Editing an antibody Fv against an alphaproteobacterial superoxide dismutase

The target superoxide dismutase, possibly a single domain of it: MKVFVIATRNPNKPAEDFAPLMDPEADYALKLYKDGFIREIYSRTDGKGALCVVESENESSALEKLSELPLAKAGLLSFEVYGTSAYRGMIRGI

The starting Fv: VH: QITLKESGPTLVKPTQTLTLTCTVSGFSLTDYSVHWIRQPPGKALEWLGVIYSGNIKVYNAAFMSRLTITKDNSKNQVVLTMNNMDPVDTATYYCARRSKDSISFAYWGQGTLVTVSS VL: DIQMTQSPSSLSASVGDRVTITCKASQDIDKNLAWYQQKPGKAPKLLIYDASKRATGVPDRFSGSGYGTDFTFTISSLQPEDIATYFCQQYFGKTRTFGQGTKLEIK

The site centers on target helix residues E59 to S67, plus A72 and K73. Around them lie M1, F79 and V81 in strands, and E57, N58 and G75 in loops. All structures and binding outcomes here are computed, not measured.

Binder residues carry HC (heavy chain) or LC (light chain) and are numbered sequentially along each chain; unprefixed residues are the target's. Each variant is made from, and compared with, the best design so far, the incumbent.

The first variant pairs HC G54S in CDR-H2 with LC F92R in CDR-L3. The glycine grazes S67, A72 and K73, and the phenylalanine rests against M1. Put simply, the pair is predicted to stick about as before, and it is not kept. Serine hydrogen-bonds to S67 and arginine still meets M1, but losses elsewhere, including the HC T30 backbone bond to K73, may offset any gain.

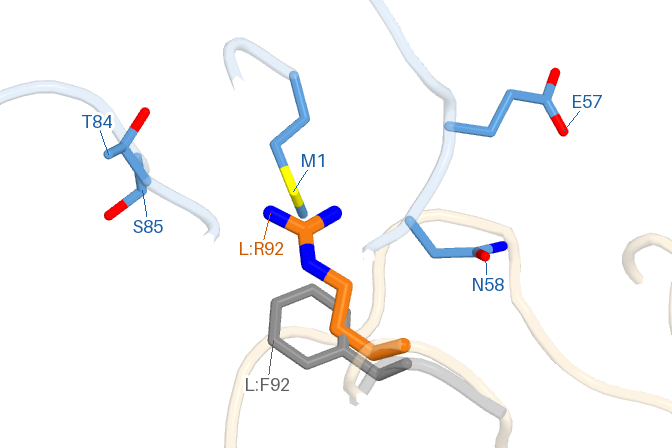
LC F92R near M1, E57 and N58, with the old side chain gray, the new one orange and target residues blue. The close-ups each come from a single predicted structure, whose polar contacts are dashed; the text counts only contacts that most of the models share.

HC I56W enlarges a CDR-H2 residue lying against S67 and F79. Predicted affinity more or less stays put, as does the incumbent. Tryptophan covers S78 and F79, apparently trading one patch for a comparable one.

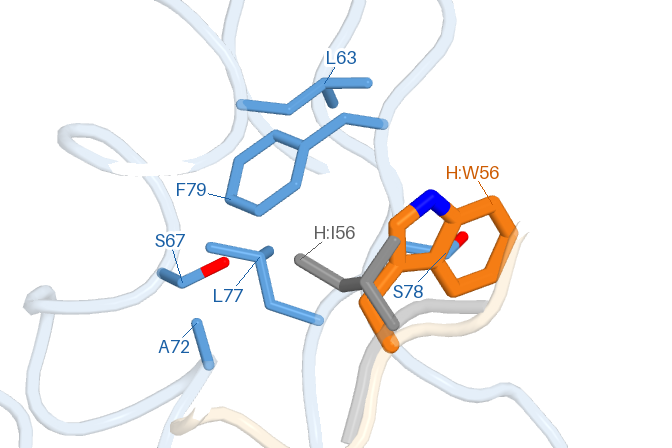
HC I56W with S67, S78 and F79.

Next come LC N32Q in CDR-L1 and LC Y91S in CDR-L3. The asparagine hydrogen-bonds to N58, which the tyrosine only brushes. With these edits, modelled affinity falls, and both are dropped. Both new residues bond to N58, serine through its backbone, while HC T30 loses K73. The missing ring may have supported its loop, but the edits cannot be separated.

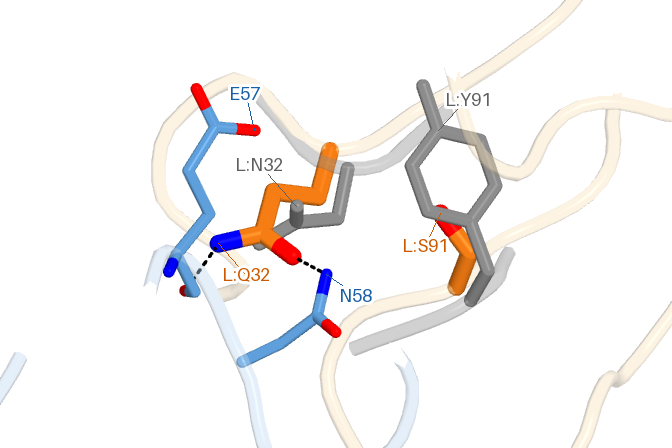
LC N32Q and LC Y91S beside E57 and N58.

LC F92K replaces the ring against M1 with lysine. Once it is introduced, the binder is predicted to be neither appreciably tighter nor weaker, so phenylalanine stays. A backbone-to-backbone hydrogen bond with E59 replaces the M1 packing, seemingly an even exchange.

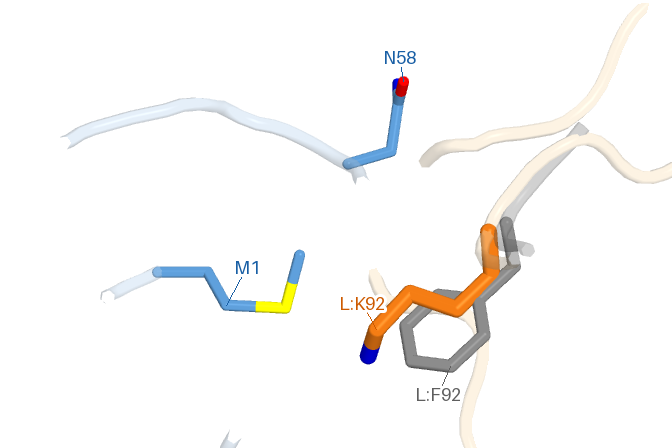
LC F92K near M1 and N58.

HC G54A adds a methyl where glycine skims S67, A72 and K73. Computed binding afterward is about the same, and the edit is left behind. Alanine nestles against S67 and A72, but HC T30, HC I56 and LC K94 lose contacts, which may cancel the benefit.

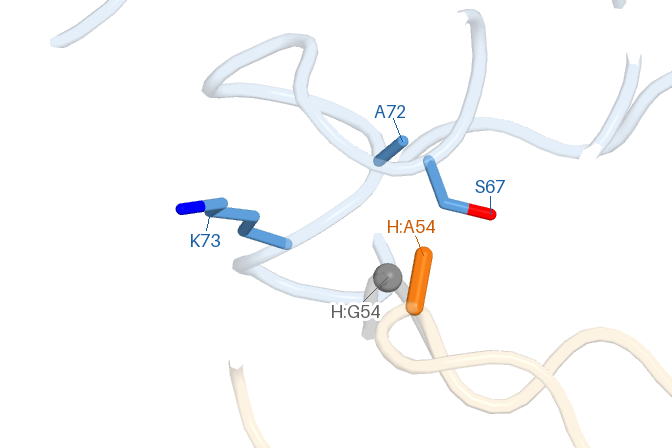
HC G54A with S67, A72 and K73.

HC N55W changes a CDR-H2 asparagine that hardly reaches A72. Put simply, it makes the modelled binder stick far more tightly, and this becomes the incumbent. Tryptophan hydrogen-bonds to the K73 backbone and lies over G75, while HC I56 shifts from S67 to L63. Glycine leaves the target's main chain exposed, which probably suits a broad, flat ring carrying its own hydrogen-bond donor.

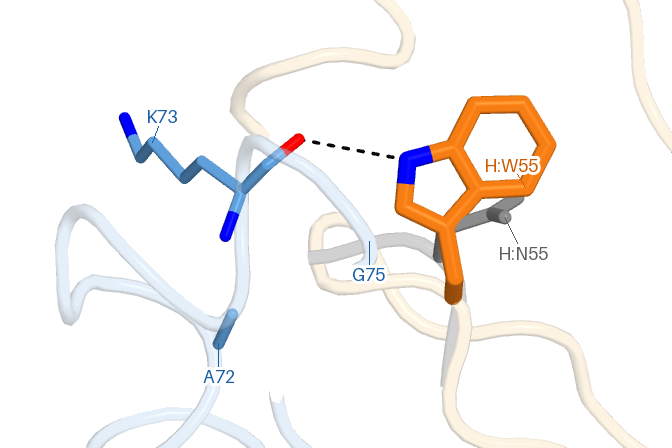
HC N55W with A72, K73 and G75.

LC K94L alters a CDR-L3 lysine that lies along E59, L63 and V81, bonding to E59 through its own backbone and to the V81 backbone through its side chain. Expected affinity decreases sharply, so lysine stays. Leucine keeps the packing but loses the hydrogen bonds. It seems able to imitate lysine's hydrocarbon stem, but has nothing to replace the amine.

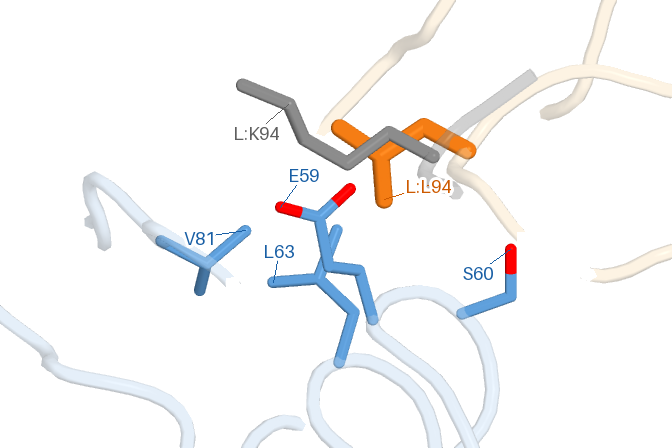
LC K94L among E59, L63 and V81.

The next variant combines HC D31N in CDR-H1, HC S53N in CDR-H2 and LC R96E in CDR-L3. The aspartate forms a salt bridge with K73, while the serine and arginine lightly touch S67 and S60, respectively. Predicted affinity falls steeply, and none is kept. No reliable bound arrangement emerges, so there are no new contacts to read. Charge reversal or crowding could contribute, but no single edit can be blamed.

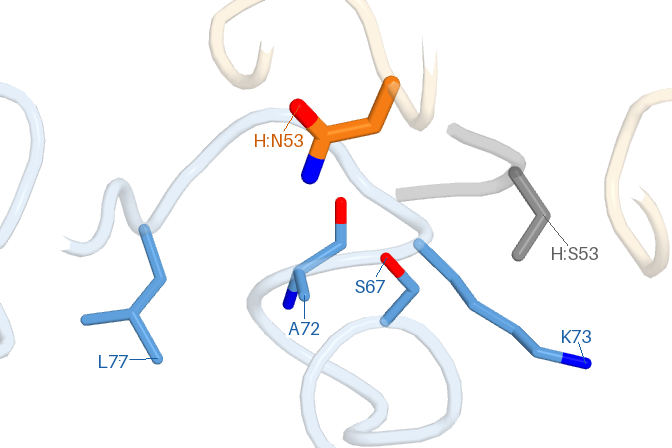
HC S53N, overlaid on the incumbent's pose, near S67, A72 and K73.

HC R98Y replaces the CDR-H3 arginine that is salt-bridged to E64. The prediction is strongly unfavorable, and arginine remains. Tyrosine still contacts and hydrogen-bonds to E64, but without charge pairing; the HC D31 bridge to K73 and HC W55 packing against G75 also disappear. The rigid ring may disturb how the heavy chain sits.

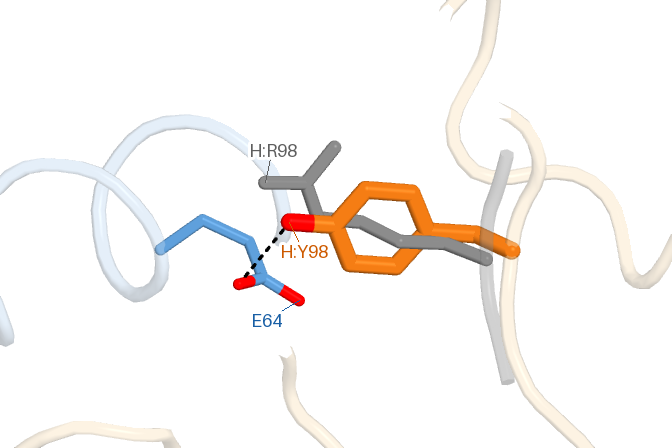
HC R98Y beside E64.

LC D30S, at a CDR-L1 position without a stable contact, comes with LC F92Y, at the ring against M1. Once they are introduced, the Fv becomes a tighter predicted binder and the new incumbent. Tyrosine keeps M1 and adds the backbone bond with E59, whereas lysine gave up one for the other. Serine makes no lasting contact here, though removing a negative charge near an acidic stretch could help. Either edit may be responsible.

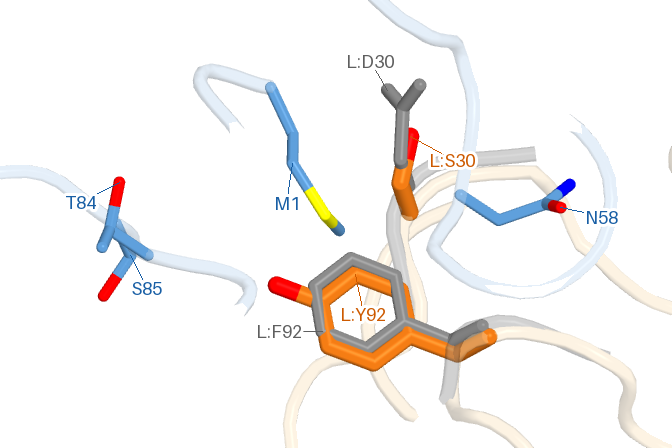
LC F92Y and LC D30S with M1 and N58.

HC W55N reverts the tryptophan that engages K73 and G75. Modelled binding afterward is weaker, so tryptophan is retained. Asparagine finds no steady partner and HC I56 loses L63, supporting the idea that the indole anchors this edge.

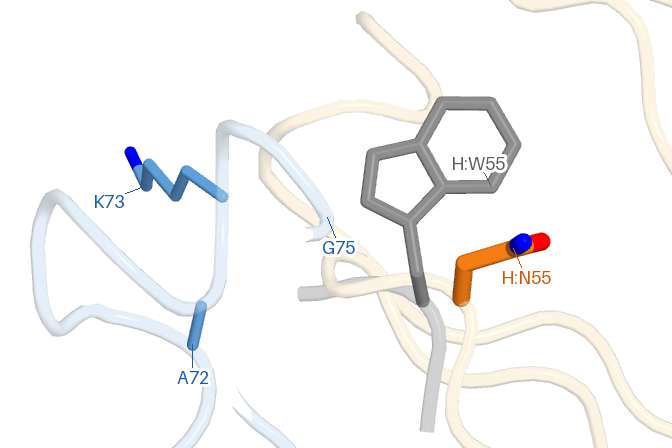
HC W55N with A72, K73 and G75.

Next are HC Y52T in CDR-H2, HC I103V in CDR-H3 and LC G93S in CDR-L3. The tyrosine leans on L63 and E64, the isoleucine grazes N58, S60, S61 and E64, and the glycine backbone bonds to S60. Put simply, the trio is predicted to make the binder stick more tightly, and all are carried forward. Threonine hydrogen-bonds to S67, valine fits against S60, and serine preserves the backbone bond. LC R96 also gains a bond to S60, though LC K94 loses its V81 packing. Smaller heavy-chain side chains may let the helix settle better, but the credit belongs to the set.

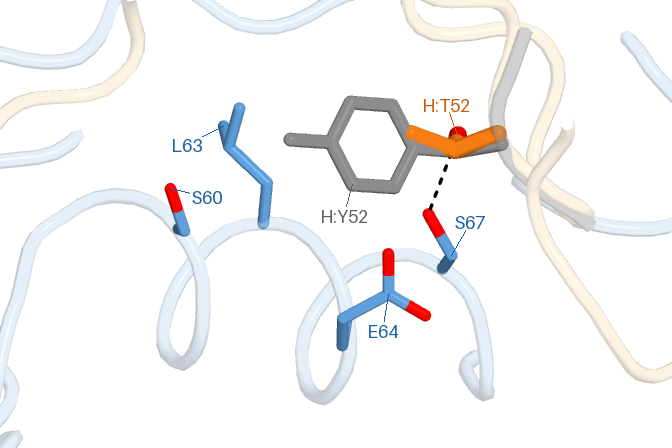
HC Y52T with L63, E64 and S67.

HC D31L and HC R98G replace the residues salt-bridged to K73 and E64. Expected affinity roughly stays put, and the incumbent stands. Leucine scarcely reaches K73, glycine has no stable contact, and the LC Y91 backbone gains a bond to S60. These contacts do not readily explain the tolerance. It suggests that HC R98Y suffers from more than lost charge, perhaps from its ring.

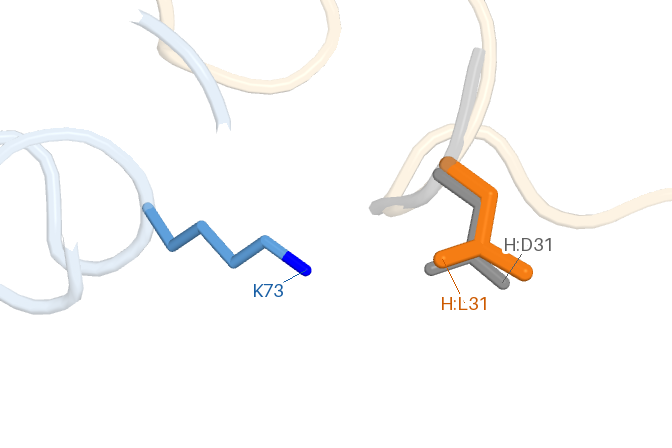
HC D31L beside K73.

LC Y92N, LC S93G and LC K94L rewrite the CDR-L3 stretch that holds M1, E59, S60 and V81. With them, computed affinity falls a long way, and the variant is discarded. Asparagine makes only glancing contact, glycine keeps the S60 bond, and leucine packs and retains the E59 bond but cannot bond to V81. Other contacts shift in both chains. Given its earlier showing, LC K94L is the leading suspect, though losing the ring may add to the damage.

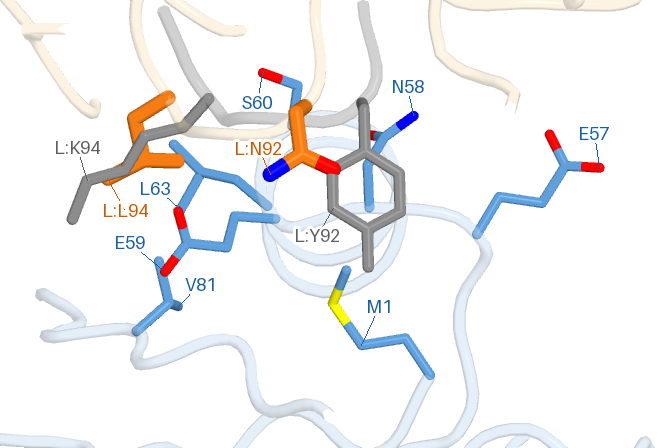
LC K94L and LC Y92N with M1, E59, L63 and V81.

LC Y91K replaces a tyrosine in faint contact with N58 and S60. The predicted effect is unfavorable, so tyrosine stays. Lysine's backbone bonds to S60, while LC S30 loses a hydrogen bond to E57 that it makes in the incumbent. As with LC Y91S, the ring may matter for supporting nearby loops.

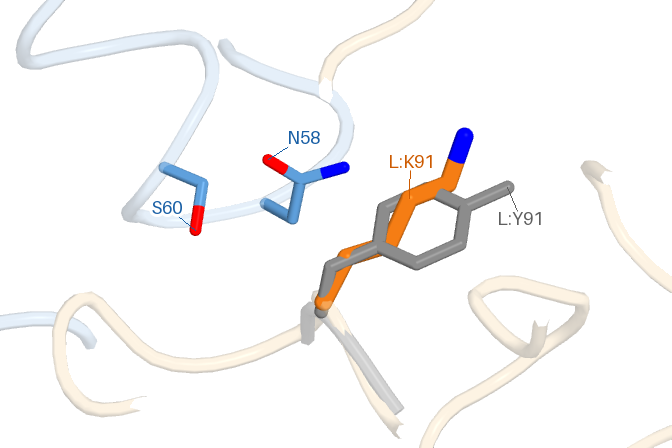
LC Y91K near N58 and S60.

HC A106G trims a CDR-H3 residue with no persistent target contact. Predicted binding afterward is essentially the same, and alanine is kept. Glycine makes no stable contact either, so the methyl probably matters little to the interface.

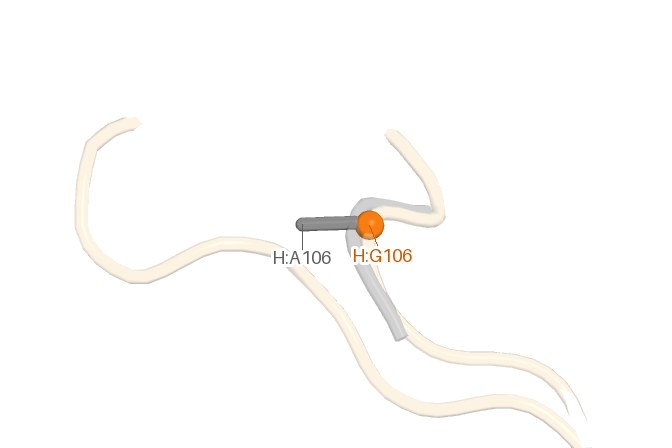
HC A106G, with no target residue close enough to draw.

HC S53T adds a methyl to a serine that brushes S67 and K73. Put simply, the modelled binder sticks less tightly, and the edit is dropped. Threonine only skims S67, HC T30 and HC D31 lose their bonds to K73, and HC R98 loses its E64 packing. Such losses are tolerated in other variants, so they are an incomplete explanation; the branched side chain may also crowd the loop.

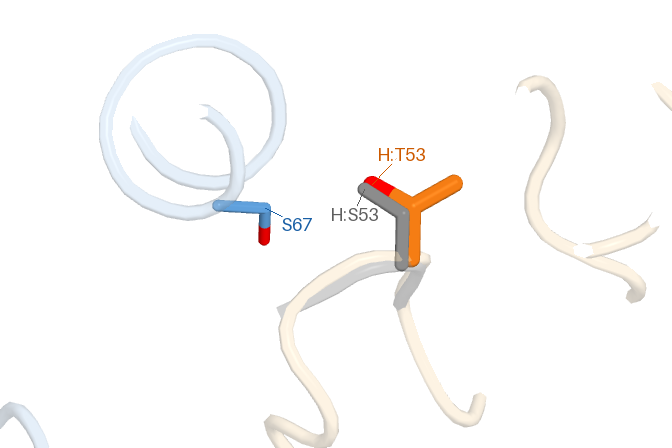
HC S53T beside S67.

The best design overall carries HC Y52T, HC N55W, HC I103V, LC D30S, LC F92Y and LC G93S. It is predicted to bind far better than the start, with a confidently modelled interface.

Its sequence: VH: QITLKESGPTLVKPTQTLTLTCTVSGFSLTDYSVHWIRQPPGKALEWLGVITSGWIKVYNAAFMSRLTITKDNSKNQVVLTMNNMDPVDTATYYCARRSKDSVSFAYWGQGTLVTVSS VL: DIQMTQSPSSLSASVGDRVTITCKASQDISKNLAWYQQKPGKAPKLLIYDASKRATGVPDRFSGSGYGTDFTFTISSLQPEDIATYFCQQYYSKTRTFGQGTKLEIK

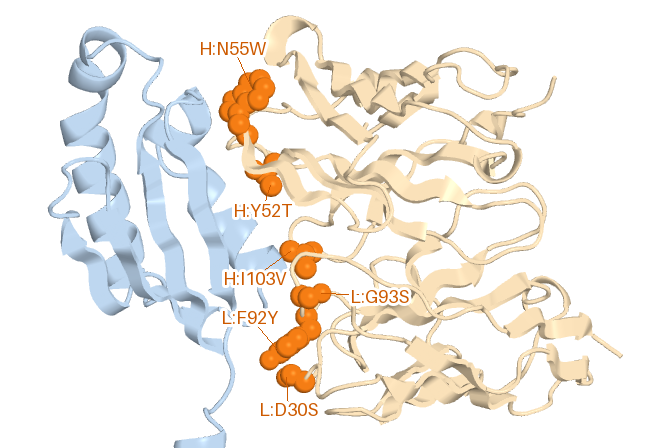
The final complex, with the target pale blue, the binder pale orange and side chains that differ from the start as orange spheres.

The predictions most clearly favor side chains that reach the target's exposed backbone: tryptophan at HC 55 for K73 and G75, and lysine at LC 94 for V81. Along the helix they favor, as a group, small residues at HC 52, HC 103 and LC 93, with LC R96 bonding to S60. Tyrosine at LC 92, against M1 and E59, is favored together with neutral serine at LC 30, near E57. Hydrophobic HC I56 covers L63 and F79, while polar HC S33 and LC N32 bond to E64 and N58. The salt bridges from HC D31 and HC R98 remain, but appear dispensable when leucine and glycine replace them together.

The predictions argue against leucine at LC 94, tyrosine at HC 98, asparagine at HC 55, enlarging HC S53 and removing the LC Y91 ring. Those last two residues hardly touch the target, so light contact is no guarantee that a position is free to change.